# An antibody Fv against a Pseudomonas integrating conjugative element protein

The starting design is an antibody Fv set against a loop and a helix of its target, a Pseudomonas integrating conjugative element protein. All structures and effects on binding here are computed, not measured.

Target sequence: MPVRTARMTPGTVQGRIINAPGLQPLFLVGDDETSRRWLQERGAVLKQMQAVGLVVNVATPERLAVVRSWLPDALVSPASGDELSQRLGLNHYPVLITPTAIEQ

Starting design: VH: EVQLVESGGGVVQPGGSLRLSCVASGFTFSNYGMNWVRQAPGKGLEWVAFVNYDGSKKYYAESVRGRFTISRDDSKNTVFLQMDSLRPEDTAIYYCAKDYYPKDIITLGIFFDHWGQGTLVTVSS VL: QSALTQPASVSGSPGQSITISCTGTSSDSRGLFGVSWYRQHPGEAPKAIIFDVSKRPSGISNRFSGSKFGNTASLTISGLQAEDEADYYCAAEILSSYGLFGGGTKVTVL

Numbering runs sequentially along each chain. In CDR-H3, heavy-chain I106 and L108 make backbone hydrogen bonds with target N19, while their side chains cover target I18, A20 and L88. Light-chain F33, G34, D52, V53 and K68 surround the target loop from P21 to L23. At the helix, light-chain E93 forms a salt bridge with target R87, and light-chain L95 rests against target L84.

## Heavy-chain N31->D

Heavy-chain N31->D leaves predicted binding essentially unchanged. Neither residue makes lasting contact from this CDR-H1 position, so the added charge has no evident partner.

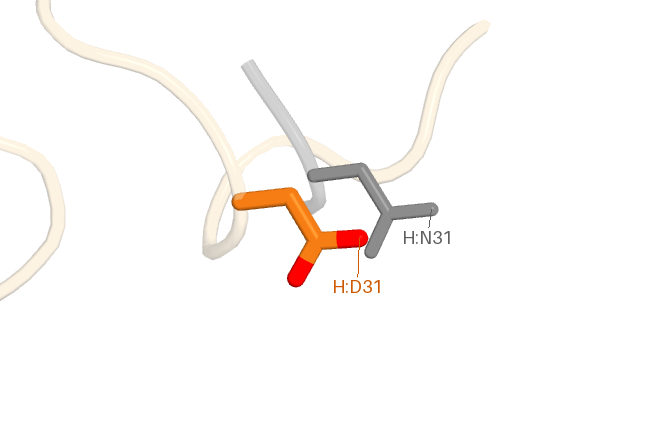
Heavy-chain N31->D, with the old side chain gray and the new one orange; target residues, blue elsewhere, are too distant to appear. Each close-up shows one of several predicted models, with close polar atoms joined by dashes; the description keeps to bonds found in a majority of the models.

## Light-chain S96->T

Light-chain S96->T is computed to be neutral. Threonine adds a methyl group in CDR-L3 but only grazes target E83, as serine does.

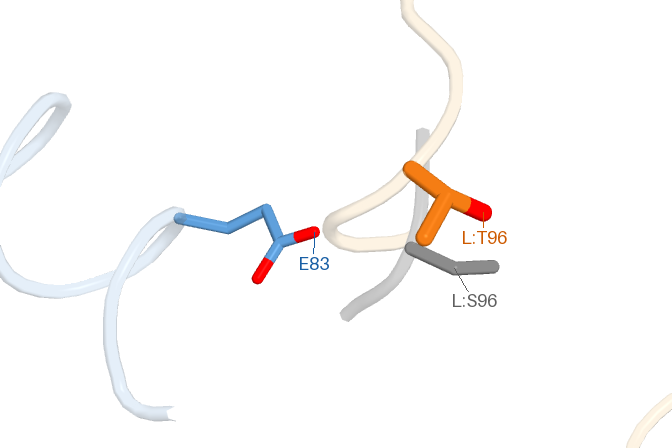
Light-chain S96->T beside target E83.

## Light-chain D52->N

With light-chain D52->N, the Fv is predicted to bind worse. The CDR-L2 aspartate lies against target P21, whereas the variant cannot be placed reliably. Asparagine is similar in size, suggesting that charge or hydrogen bonding matters, though a contact with proline does not explain why.

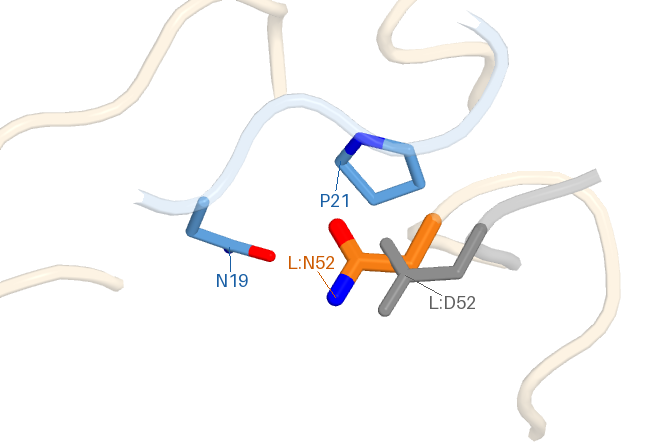
Light-chain D52->N near target N19 and P21.

## Heavy-chain I106->W + light-chain D52->E + S96->H

Heavy-chain I106->W + light-chain D52->E + S96->H is computed to be unfavorable. Larger side chains replace those meeting target I18, P21 and E83, and the pose becomes uncertain. Crowding is plausible, but no single mutation can be blamed.

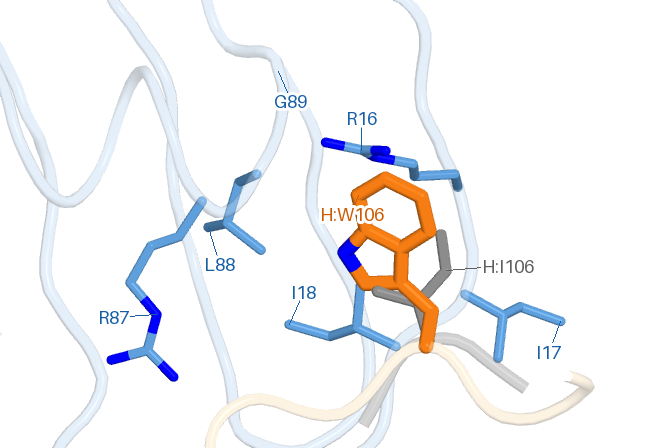
Heavy-chain I106->W near target R16, I18 and L88.

## Heavy-chain Y101->F + light-chain R30->Y + D52->Y

The variant with heavy-chain Y101->F + light-chain R30->Y + D52->Y is predicted to bind worse. It removes a hydroxyl from the ring against target N19 and swaps charges for aromatics near target Q24 and P21. No dependable pose emerges, and the effects cannot be separated, although light-chain D52 is again among the residues replaced.

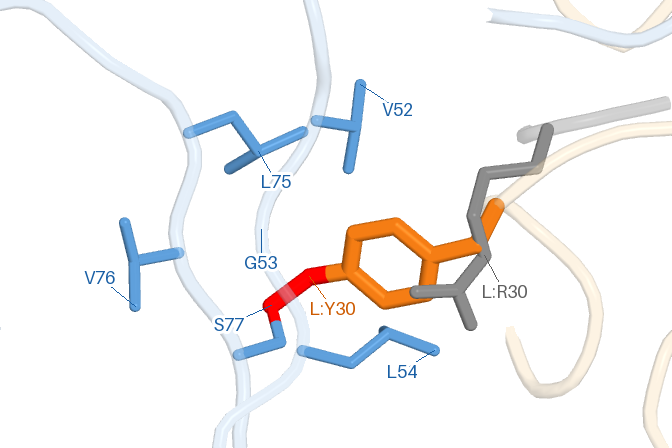
Light-chain R30->Y near target V52, L54 and L75.

## Heavy-chain I106->D

Heavy-chain I106->D makes little difference to predicted binding. Aspartate keeps the contact with target I18 and the backbone bond to N19, and adds a salt bridge with R16. Light-chain R30 also reaches target L54. The ion pair may only repay the cost of putting a charge beside nonpolar surface. The starting design remains the running best.

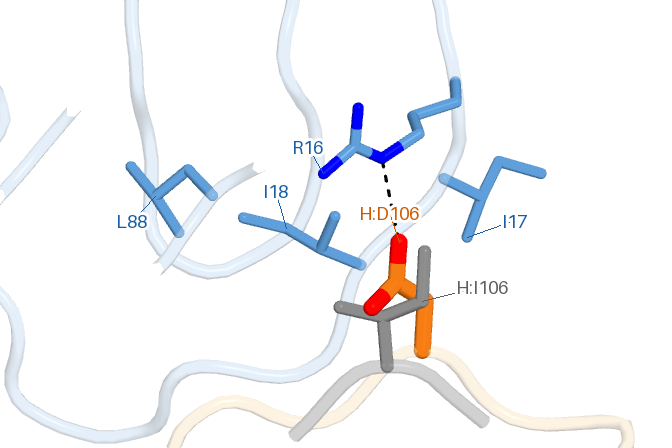
Heavy-chain I106->D near target R16 and I18.

## Heavy-chain L108->I

Heavy-chain L108->I is computed to be unfavorable. Leucine fits against target A20 and L88 while its backbone bonds to N19; with isoleucine, the placement is uncertain. Both are hydrophobic, so shape probably matters: isoleucine branches closer to the backbone.

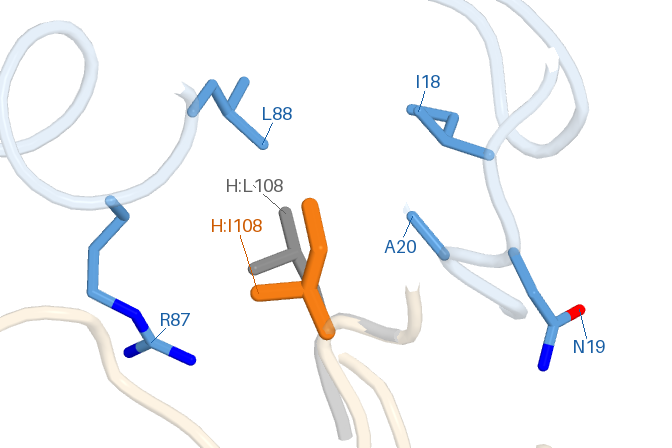
Heavy-chain L108->I near target N19, A20 and L88.

## Heavy-chain L108->K + light-chain L95->V + Y98->F

Predicted binding is far worse with heavy-chain L108->K + light-chain L95->V + Y98->F, and no reliable pose results. Lysine brings charge to the nonpolar site at target A20 and L88, valine shortens the side chain facing L84, and phenylalanine removes a hydroxyl near R87. The charge is a likely contributor, but is not tested alone.

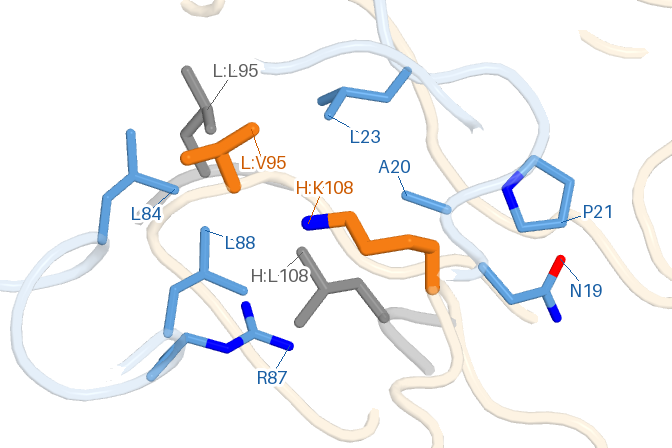
Heavy-chain L108->K + light-chain L95->V, laid onto the earlier pose, near target A20, L84 and L88.

## Heavy-chain L108->E + light-chain L32->T + F33->M

Heavy-chain L108->E + light-chain L32->T + F33->M is computed to be strongly unfavorable, again without a trustworthy pose. The opposite charge now replaces the heavy-chain leucine, while CDR-L1 loses a leucine near target G22 and the ring against G22 and L23. Loss of nonpolar fit in either place could contribute.

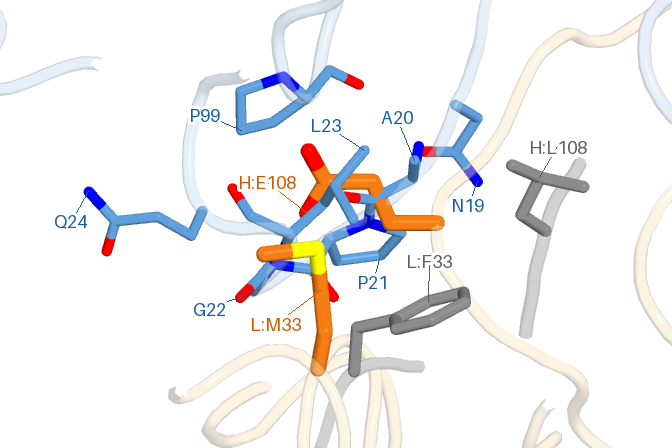
Heavy-chain L108->E + light-chain F33->M, laid onto the earlier pose, along target N19 to Q24.

## Heavy-chain I106->E + light-chain G31->L + L32->I

The Fv carrying heavy-chain I106->E + light-chain G31->L + L32->I is predicted to bind better. Glutamate forms a salt bridge with target R16 and preserves the contacts with I18 and N19. Light-chain I32 settles against target L23, where leucine only brushed G22; position 31 still makes no lasting contact.

The pose shifts, letting heavy-chain I105 touch target N19 and heavy-chain T107 hydrogen-bond to it. No mutation can claim the gain alone, and all three enter the new running best.

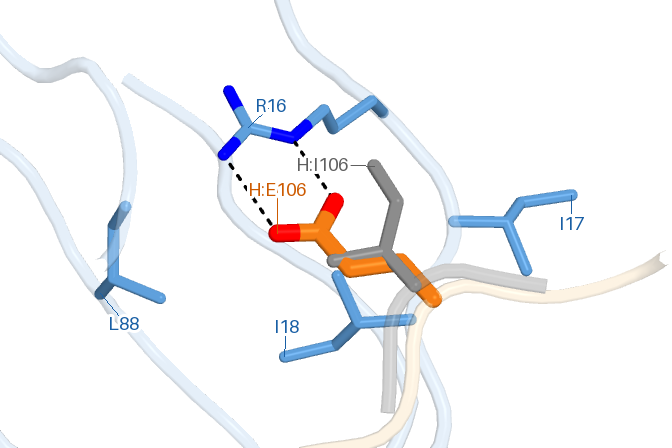
Heavy-chain I106->E near target R16 and I18.

## Heavy-chain I105->R

Heavy-chain I105->R is computed to be unfavorable. Arginine lies against target N19 as isoleucine does, and light-chain I94 gains a backbone hydrogen bond to target R87. These contacts do not explain the loss, though the new charge finds no salt-bridge partner.

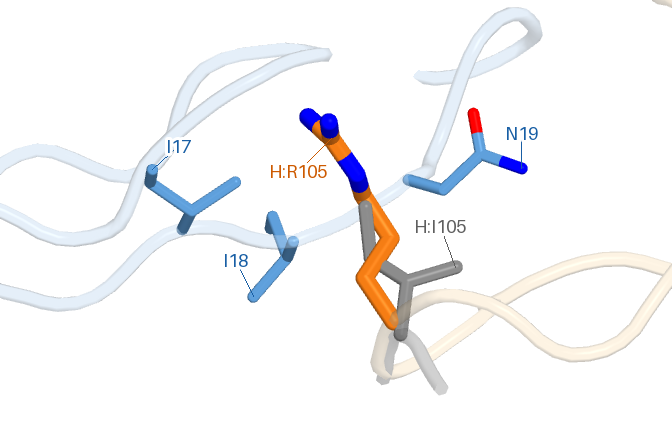
Heavy-chain I105->R beside target I17, I18 and N19.

## Light-chain S96->T

Made on the current running best, light-chain S96->T yields a variant predicted to bind far better. Threonine itself only skims target E83 and now R87, but the pose moves. Heavy-chain Y59 meets target R87, heavy-chain R65 forms a salt bridge with target E83, and light-chain I32 makes a backbone hydrogen bond with target Q24. Light-chain L95 leaves target L84.

The same mutation was neutral in the starting design, so its benefit appears indirect and dependent on the intervening changes. It is carried forward.

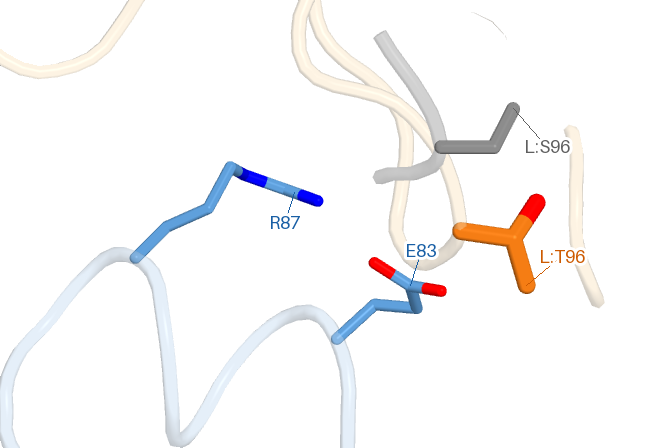
Light-chain S96->T near target E83 and R87.

## Heavy-chain E106->D

Shortening the acid with heavy-chain E106->D is computed to be strongly unfavorable. Its own contacts with target R16, I18 and N19 survive. However, heavy-chain R65 loses its salt bridge to target E83, heavy-chain T107 its hydrogen bond to target N19, and heavy-chain L108 its contact with target I18. Aspartate matched isoleucine earlier, but in this pose glutamate's extra methylene may let it reach R16 without displacing the rest.

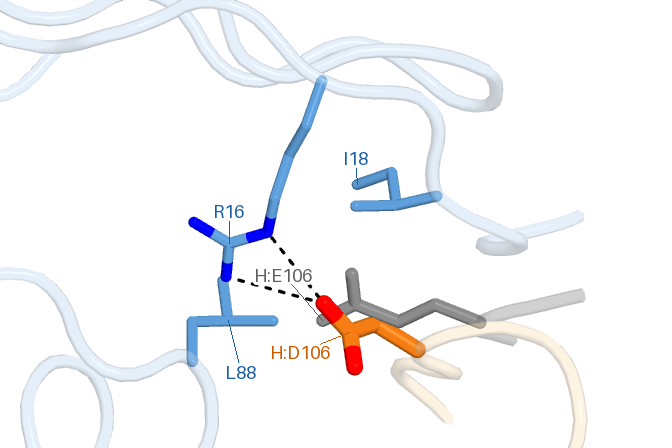
Heavy-chain E106->D near target R16, I18 and L88.

## Heavy-chain Y101->F + light-chain R30->E + Y98->H

With heavy-chain Y101->F + light-chain R30->E + Y98->H, the Fv is predicted to bind far worse. Phenylalanine grazes target N19 as before, glutamate loses arginine's slight touch on L75, and histidine scarcely meets R87, against which tyrosine rested.

The backbone bonds from light-chain I94 and L95 to target R87 disappear, as does the salt bridge to E83. Heavy-chain T107 gains a backbone bond to target R87 and light-chain L95 returns to target L84, apparently without compensating. A weakened hold on the helix is plausible, but no mutation is isolated.

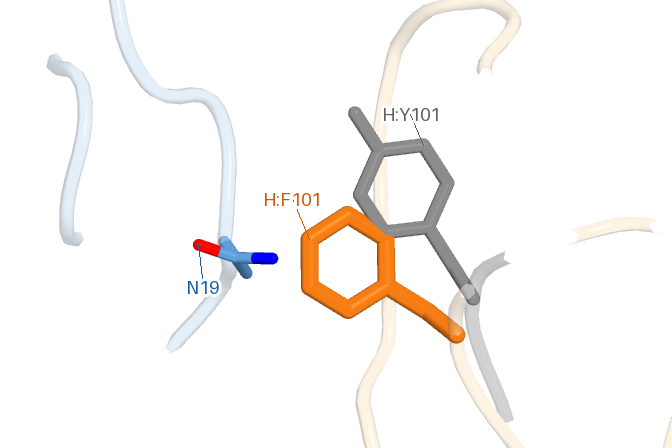
Heavy-chain Y101->F beside target N19.

## Light-chain G34->P

Light-chain G34->P has no clear effect on predicted binding. Proline sits against target A20 and L23, where glycine only skirted P21 to L23. Heavy-chain Y59 and L108 gain contacts with target Q86 and L23, respectively. In exchange, the E83 salt bridge and the heavy-chain L108 backbone bond to target N19 are lost, and heavy-chain T107 switches its hydrogen bond to N19's backbone. The changes seem to cancel, and glycine stays.

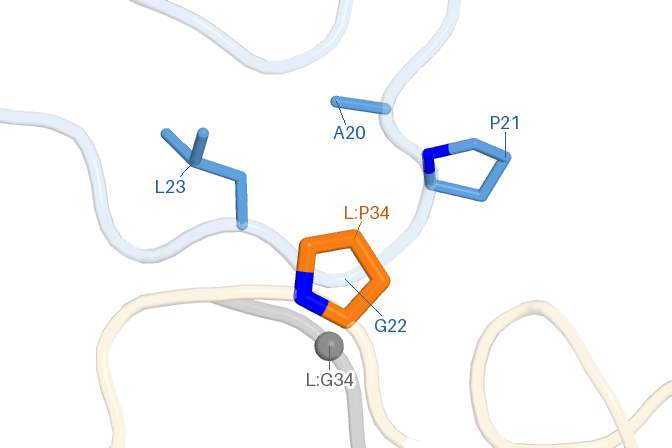
Light-chain G34->P along target A20 to L23.

## Heavy-chain I106->E + light-chain G31->L + L32->I + S96->T

These four mutations make up the best design overall, which is predicted to bind far better than the start and has a confidently modelled interface.

Final design: VH: EVQLVESGGGVVQPGGSLRLSCVASGFTFSNYGMNWVRQAPGKGLEWVAFVNYDGSKKYYAESVRGRFTISRDDSKNTVFLQMDSLRPEDTAIYYCAKDYYPKDIETLGIFFDHWGQGTLVTVSS VL: QSALTQPASVSGSPGQSITISCTGTSSDSRLIFGVSWYRQHPGEAPKAIIFDVSKRPSGISNRFSGSKFGNTASLTISGLQAEDEADYYCAAEILTSYGLFGGGTKVTVL

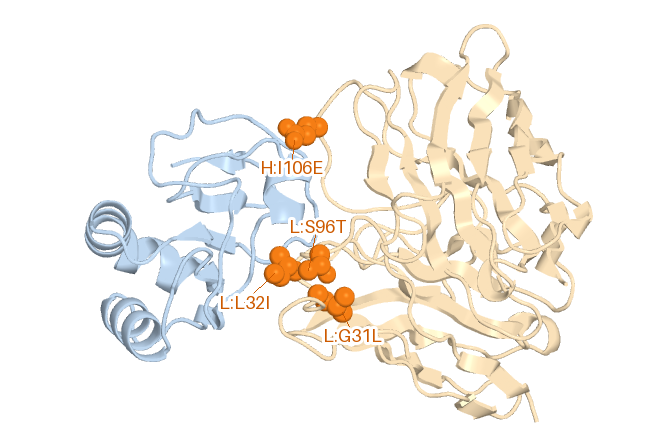
The final complex, with the target pale blue, the binder pale orange and the mutated side chains as orange spheres.

## What this target wants from a binder

Along the target loop, the predictions favor CDR-H3 backbone bonds to N19, with glutamate at heavy-chain 106 reaching target R16. They favor isoleucine over arginine at heavy-chain 105, and leucine at heavy-chain 108 against target I18, A20 and L88. Light-chain D52 is best kept beside target P21, while nonpolar light-chain F33 and I32 cover target L23, L26 and V52.

On the helix, target R87 is the modelled hub. It pairs with light-chain E93, lies against heavy-chain Y59 and light-chain Y98, and hydrogen-bonds with heavy-chain K57 and Y59 and the light-chain backbone at 94 and 95. Heavy-chain R65 pairs with target E83, and threonine at light-chain 96 is favored in the presence of the other three mutations.

The predictions argue against replacing heavy-chain L108 or light-chain D52, even conservatively, and against shortening heavy-chain E106. They favor preserving the loop and helix contacts together over adding one contact at the expense of others.